Scientist: The target is a pentapeptide repeat-containing protein from Gemmataceae: MEPQNPRLDWRGTDLRGVNLQGVNLESADLRGADLRGVNMSRVNLRYADLRGASIQQANFQNANLYGAKMQGVEAQMTDFRGTDLRQANLAGAYLDGAMMSGPDIAKLLFQEAVRGNEVKEPSAPEYTKAREIER

The starting nanobody, numbered sequentially along its chain, is: QVQLVESGGGLVQAGGSLRLSCAASGSTSNIYEPGWYRQAPGKQRELVATIIDDDVILYADSVKGRFTISRDNAKNTVYLQMNSLKPEDTAVYYCRHQRLVGDDLEIYWGQGTQVTVSS

Co-folded model of the target and the binder:
């Protein structure tokens, strides 16, 4: 049997006030964790399980969420700019006010459409208003 | 199986110090990710300090600069040195280890030790 690296299990843990910038959390179990306002920039969360986690207002700039399970995450006002969300599952996620670049929004919507999911387009008032002004 | 025994808690005045110990016994050769967590009444259990990948140390911001996690692998023991204690540090403190057994992740918690900081 091939030994696996141990997975970190933070299910249901309050992680507010912990700076996780750049930490390797690949395959971590974060179901139900409280990450509100946490600095997660550049974090490695490839294949991590974030189902039902609270990530409101967290900073995920340039994080890697490739293949992450994110069903039902509370991601209102979360900063996803530069985040790799390819293959992440965002079914039922709450993304109101989340920040994403326009190309990242398009990738997310296409990815969820291929899965047959409906995802409300994240609103990033700063980006939307700036694009409207530029017209 | 792994058993974890916490010690070193108690009552202390604000500004004081305590050192918590968590001794592991049993099948201890592949224990990973030691950590200290705390839970005050009516609150979620929160991370206090942990060692990830044997060399990355994380602290909650509320304890940074005051608490130090360390380990003694010869004794299978992890420590939490707690300095400049405040009433808000009052909680039950739990040590935790995890272990990969085949494909299964096993999580071990101590029974908890009470820390009470009076003003």
């Amino acid at each position: 049997m091939e030994p696996q690296n141990p997975r970190l299990d933070w299910r249901g843990t309050d992680l507010r006030g912990v700076n996780l910038q750049g930490v390797n959390l690949e395959s971590a179990d974060l179901r139900g964790a409280d990450l509100r306002g946490v600095n997660m920039s550049r974090v490695n969360l490839r294949y991590a399980d974030l189902r039902g986690a609270s990530i409101q207002q967290a900073n995920f700039q340039n994080a890697n969420l490739y293949g992450a399970k994110m069903q039902g995450v509370e991601a209102q006002m979360t900063d996803f700019r530069g985040t790799d969300l390819r293959q992440a599952n965002l079914a039922g996620a709450y993304l109101d006010g989340a920040m994403m670049s326009g190309p990242d929004i398009a990738k997310l919507l296409f990815q969820e459409a291929v899965r047959g999911n409906e995802v409300k387009e994240p609103s990033a008032p700063e980006y939307t208003k700036a694009r409207e002004i530029e017209r | 199986q792994v058993q974890l025994v916490e010690s070193g808690g108690g009552l202390v005045q604000a500004g004081g110090s305590l050192r918590l110990s968590c001794a592991a016994s049993g099948s201890t050769s592949n224990i990973y990710e030691p950590g200290w967590y705390r839970q005050a009444p009516g609150k979620q259990r929160e991370l206090v300090a942990t060692i990830i990948d044997d060399d990355v140390i994380l602290y909650a911001d509320s304890v940074k600069g005051r608490f130090t996690i360390s380990r003694d692998n010869a004794k299978n023991t992890v420590y939490l040195q707690m300095n400049s204690l405040k009433p808000e540090d009052t909680a039950v403190y739990y040590c935790r280890h995890q272990r990969l057994v085949g494909d299964d992740l096993e999580i071990y918690w101590g029974q908890g030790t009470q820390v009470t900081v009076s003003s």

Colleague: Every structure and effect on binding here is a model's prediction, with no assay behind it.

Scientist: Should Q98M, in the nanobody's CDR3, be considered a downgrade from the starting design?

Colleague: Yes, a predicted downgrade. Q98 hydrogen-bonds to the backbone of target R7, and the mutant cannot be placed reliably. Methionine has no amide, so losing that bonding capacity is the likely cause.

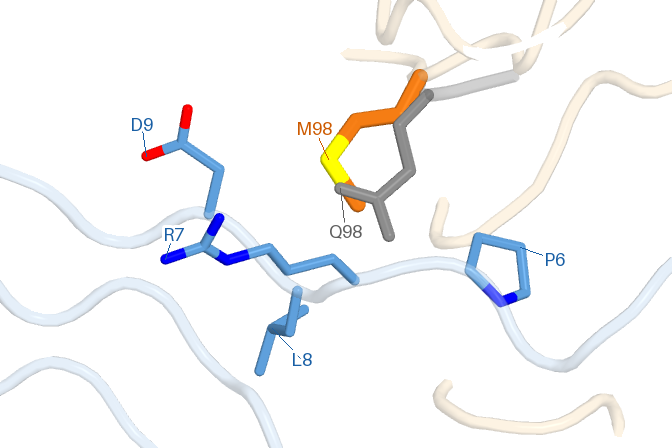
Q98M beside target P6, R7, L8 and D9, with the old side chain gray, the new one orange and target residues blue. Only one of the repeated predictions is pictured each time, with dashes for its possible hydrogen bonds; the text follows the consensus of the predictions, so the two can differ.

Scientist: Is binding better after L105Y, also in CDR3?

Colleague: No, it is predicted to be worse. L105 rests against target R7, while the tyrosine mutant has no dependable binding position. The larger, rigid ring may fit poorly there.

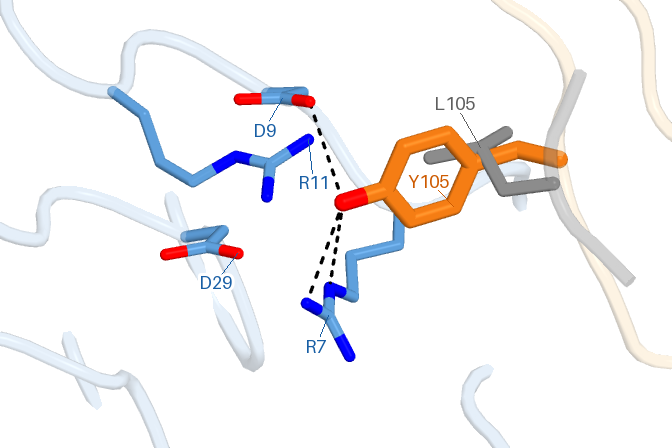
L105Y with target R7, D9, R11 and D29.

Scientist: Does Y32F, in CDR1, compromise recognition of the target?

Colleague: Yes, predicted recognition suffers. Y32 lies against target P6, and with phenylalanine the docking becomes uncertain. Only the hydroxyl is removed, so perhaps this position prefers some polarity.

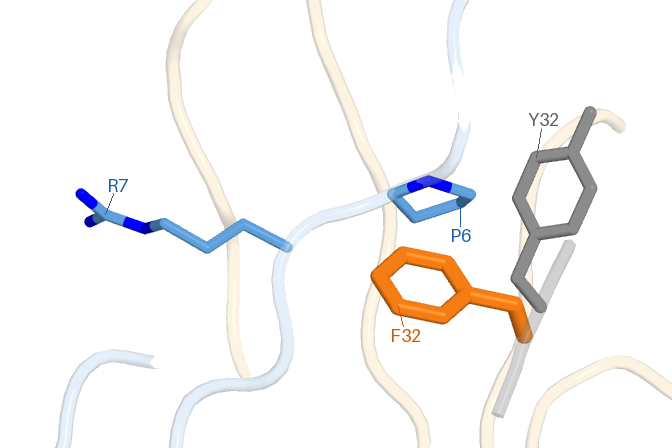
Y32F with target P6 and R7.

Scientist: Would you expect R96L, at the base of CDR3, to destabilise the complex?

Colleague: Yes, the modelled complex is likely destabilised. R96 donates a hydrogen bond to the backbone of target D9. Leucine offers neither that bond nor a positive charge, which may be why no clear arrangement emerges. The starting design stays.

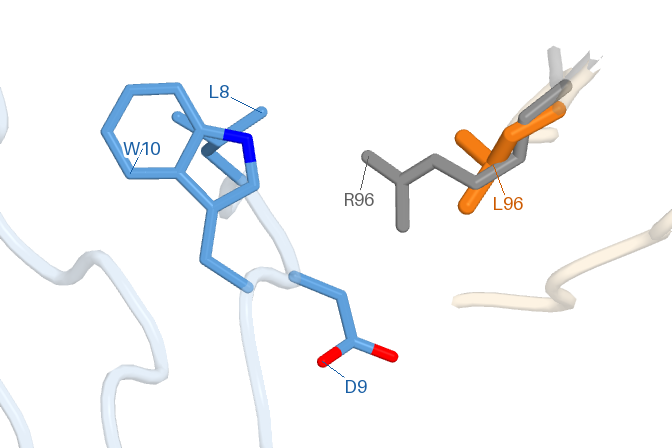
R96L with target L8, D9 and W10.

Scientist: What is your verdict on Y32D: a help, a hindrance, or neither?

Colleague: A predicted help, and it becomes the best design so far. D32 gives up the contact with target P6 and makes no lasting replacement. Elsewhere, binder D53 gains a salt bridge with target R7, binder D103 a backbone hydrogen bond to N5, and binder L105 a contact with P6. The benefit seems indirect: a small, polar residue may let the neighbouring loops settle against the target.

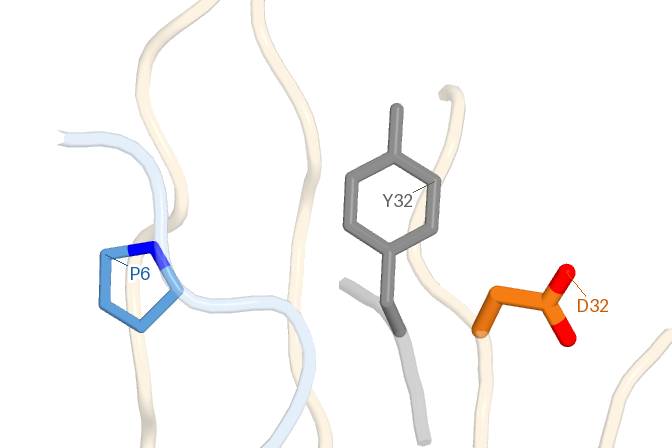
Y32D with target P6.

Scientist: Is Q98F+I107N, both in CDR3, a downgrade from that design?

Colleague: Yes, a large predicted downgrade, with no trustworthy docking. Phenylalanine cannot make Q98's hydrogen bond to the target R7 backbone, and asparagine replaces the hydrophobic surface that I107 sets against target D9. Either mutation, or both, could be responsible.

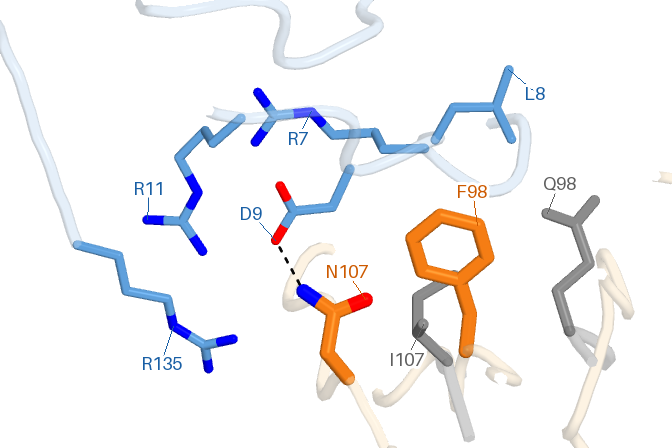
Q98F+I107N with target R7, L8, D9 and R11.

Scientist: With Y32D in place, is binding better after Q98M alone?

Colleague: No, it is predicted to be far worse. The hydrogen bond to target R7 is again impossible, and the placement is unreliable. The same direction in both backgrounds suggests that position 98 needs a polar side chain.

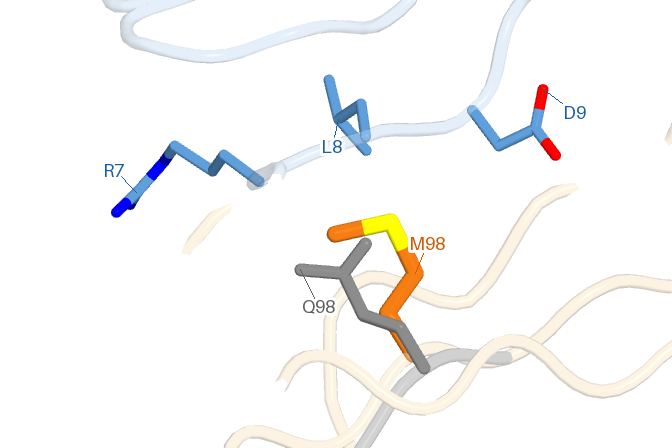
Q98M, laid onto the earlier design's pose, with target R7, L8 and D9.

Scientist: Does E33V, in CDR1, compromise recognition?

Colleague: Yes, severely, in the prediction. E33 forms a salt bridge with target R7, and the valine mutant finds no convincing position. Valine is short, branched and uncharged, so it probably lacks both the reach and the polarity needed.

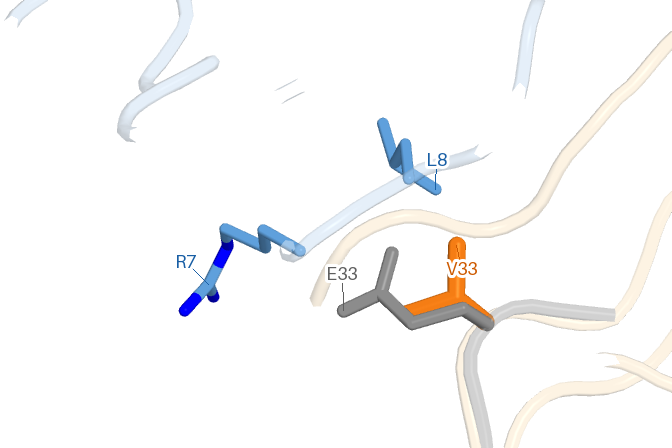
E33V, laid onto the earlier design's pose, with target R7 and L8.

Scientist: Would you expect I52Y, in CDR2, to destabilise the complex?

Colleague: Yes, I expect a large loss of stability. I52 makes a hydrophobic contact with target W10, whereas the mutant's binding mode is unresolved. Tyrosine may be too bulky beside that tryptophan.

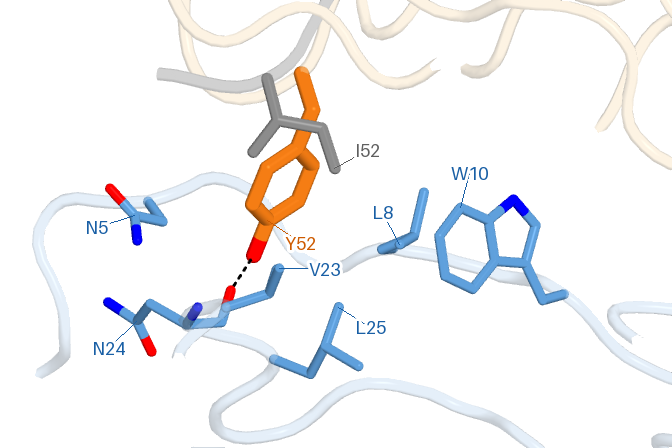
I52Y with target L8, W10, V23 and L25.

Scientist: Is D103G, in CDR3, a help, a hindrance, or neither?

Colleague: A hindrance, by prediction. D103 has a backbone hydrogen bond to target N5, and the mutant docks ambiguously. Glycine can still make backbone bonds, so the cause may be a floppier loop or the missing polar side chain.

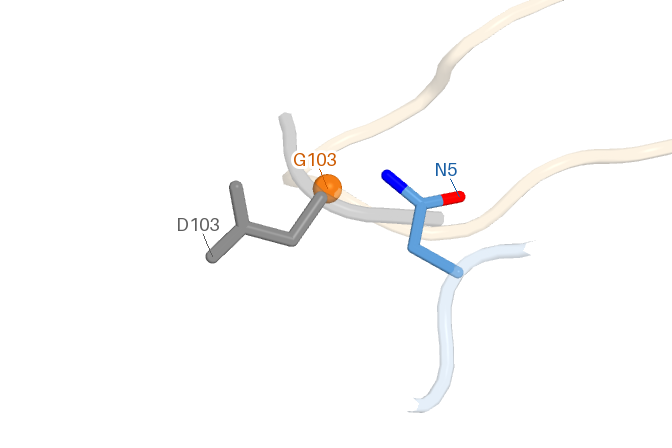
D103G, laid onto the earlier design's pose, with target N5.

Scientist: Should D53I, in CDR2, count as a downgrade?

Colleague: Yes, it is computed to be one. Isoleucine cannot keep D53's salt bridge with target R7, and the complex becomes poorly defined. That arginine appears to favor an acidic partner. The best design so far still carries only Y32D.

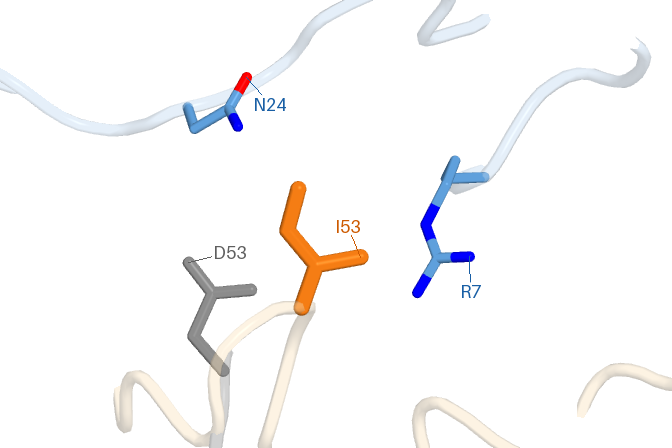
D53I with target R7 and N24.

Scientist: Is binding better after L100R, in CDR3?

Colleague: Better, yes, as predicted, so it is carried forward. L100 only grazes target N5, and R100 only grazes R7. Binder E33 and L105 gain contacts with target L8, while framework Q44 loses one with G12. The arginine's own contact explains little, though a small shift in the overall fit might contribute.

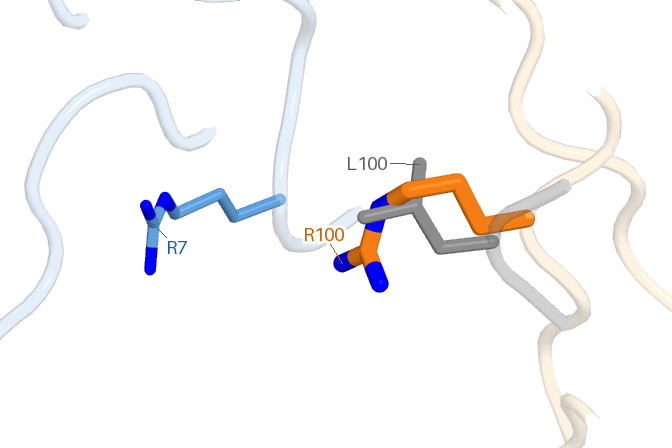
L100R with target R7, the old binder laid onto the new pose.

Scientist: Does D103N compromise recognition?

Colleague: No, predicted recognition is essentially unaffected, and D103 stays. The aspartate sits against target N5, while asparagine touches it more lightly. Given the glycine result, a small polar side chain may matter more here than its charge.

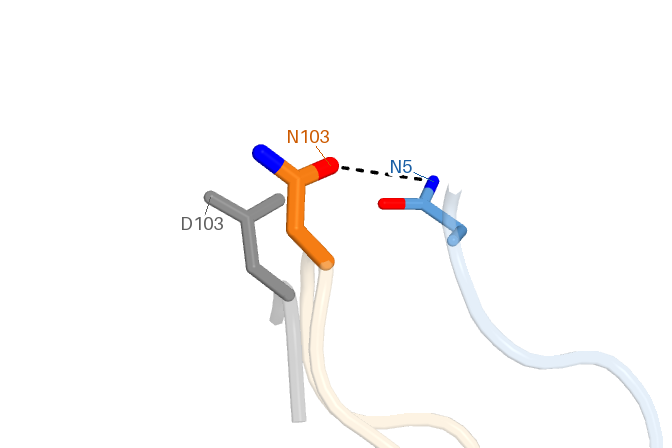
D103N with target N5.

Scientist: Would you expect S29L+I107K, in CDR1 and CDR3 respectively, to destabilise the complex?

Colleague: No, the modelled complex is likely stabilised, and both mutations are kept. Position 29 has no persistent target contact before or after. K107 retains isoleucine's contact with target D9 and adds a salt bridge to it, despite lying near the positive target R11.

Binder R96 also gains a salt bridge with D9, and Q98 moves its hydrogen bond from the R7 backbone to that of D9. Charge pairing is a plausible explanation, but neither mutation is tested alone.

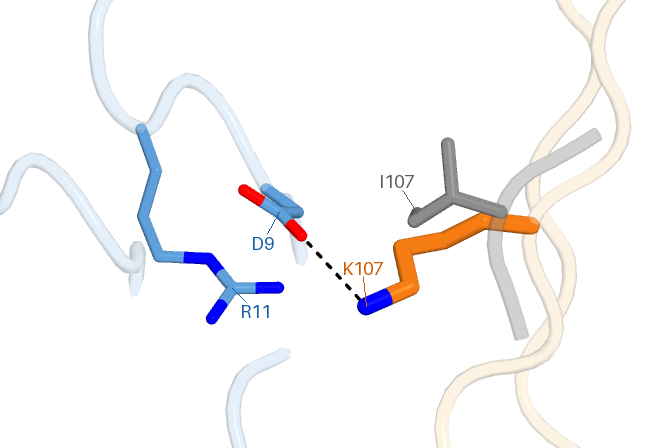
I107K with target D9 and R11.

Scientist: What is your verdict on P34A, in CDR1?

Colleague: A predicted help, and it joins the best design so far. Neither proline nor alanine keeps a contact with the target, so contacts do not explain the gain. Releasing proline's constraint on the backbone is one possibility.

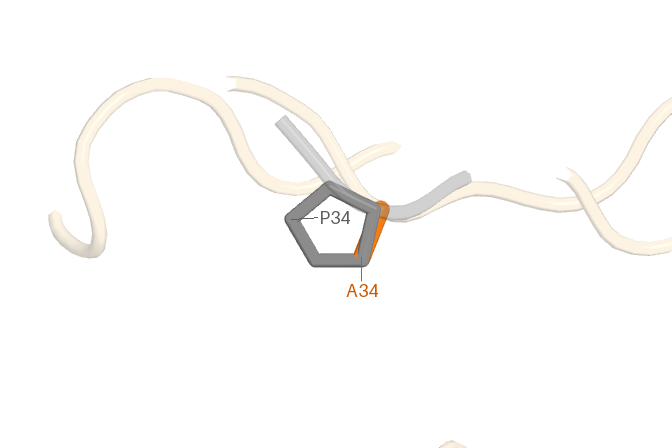
P34A, with no target residue close enough to be drawn.

Scientist: Is E33I a downgrade from that design?

Colleague: Yes, a large predicted downgrade. E33 now leans on target L8, which might seem to suit isoleucine, yet the mutant has no credible placement. Like valine, isoleucine is nonpolar and branches close to the backbone, so either shape or lost charge may be the problem.

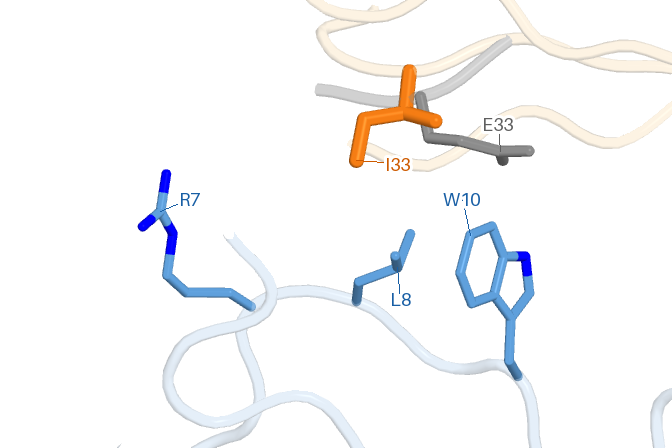
E33I, laid onto the earlier design's pose, with target R7, L8 and W10.

Scientist: Which design is best overall?

Colleague: The one with S29L+Y32D+P34A+L100R+I107K. It is predicted to bind far better than the start, with a confidently modelled interface: QVQLVESGGGLVQAGGSLRLSCAASGSTLNIDEAGWYRQAPGKQRELVATIIDDDVILYADSVKGRFTISRDNAKNTVYLQMNSLKPEDTAVYYCRHQRRVGDDLEKYWGQGTQVTVSS

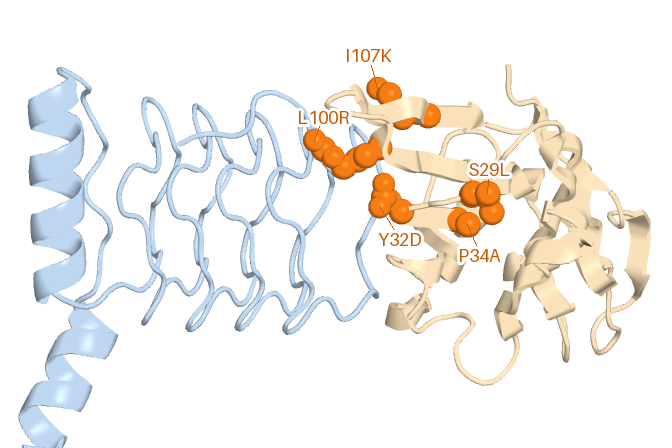
The whole final complex, with the target pale blue, the binder pale orange and side chains that differ from the start as orange spheres.

Scientist: What does this target want from a binder?

Colleague: The predictions favor a binder that follows the target's loop residues from N5 to V18. In the framework, Y37 hydrogen-bonds to target W10, L47 covers L15 and V18, and Q44 bonds to the G12 backbone. Binder R45 and L47 pair backbones with target D14, as D61 does with G17. None of these positions is mutated, so their side-chain preferences are untested.

In the CDRs, the predictions favor complementary charges: D53 for target R7, and R96 and probably K107 for target D9. They favor glutamine at 98 for backbone hydrogen bonding, glutamate at 33, and aliphatic residues at 52 and 105, against target W10 and the P6 to D9 stretch respectively. Near target N5, position 103 takes aspartate or asparagine, and R100 ends up bonding to the N5 backbone. Aspartate at 32 and alanine at 34 seem to help indirectly.

They disfavor the hydrophobic replacements tried at 33, 53, 96 and 98, tyrosine at 52 or 105, phenylalanine at 32, and glycine at 103.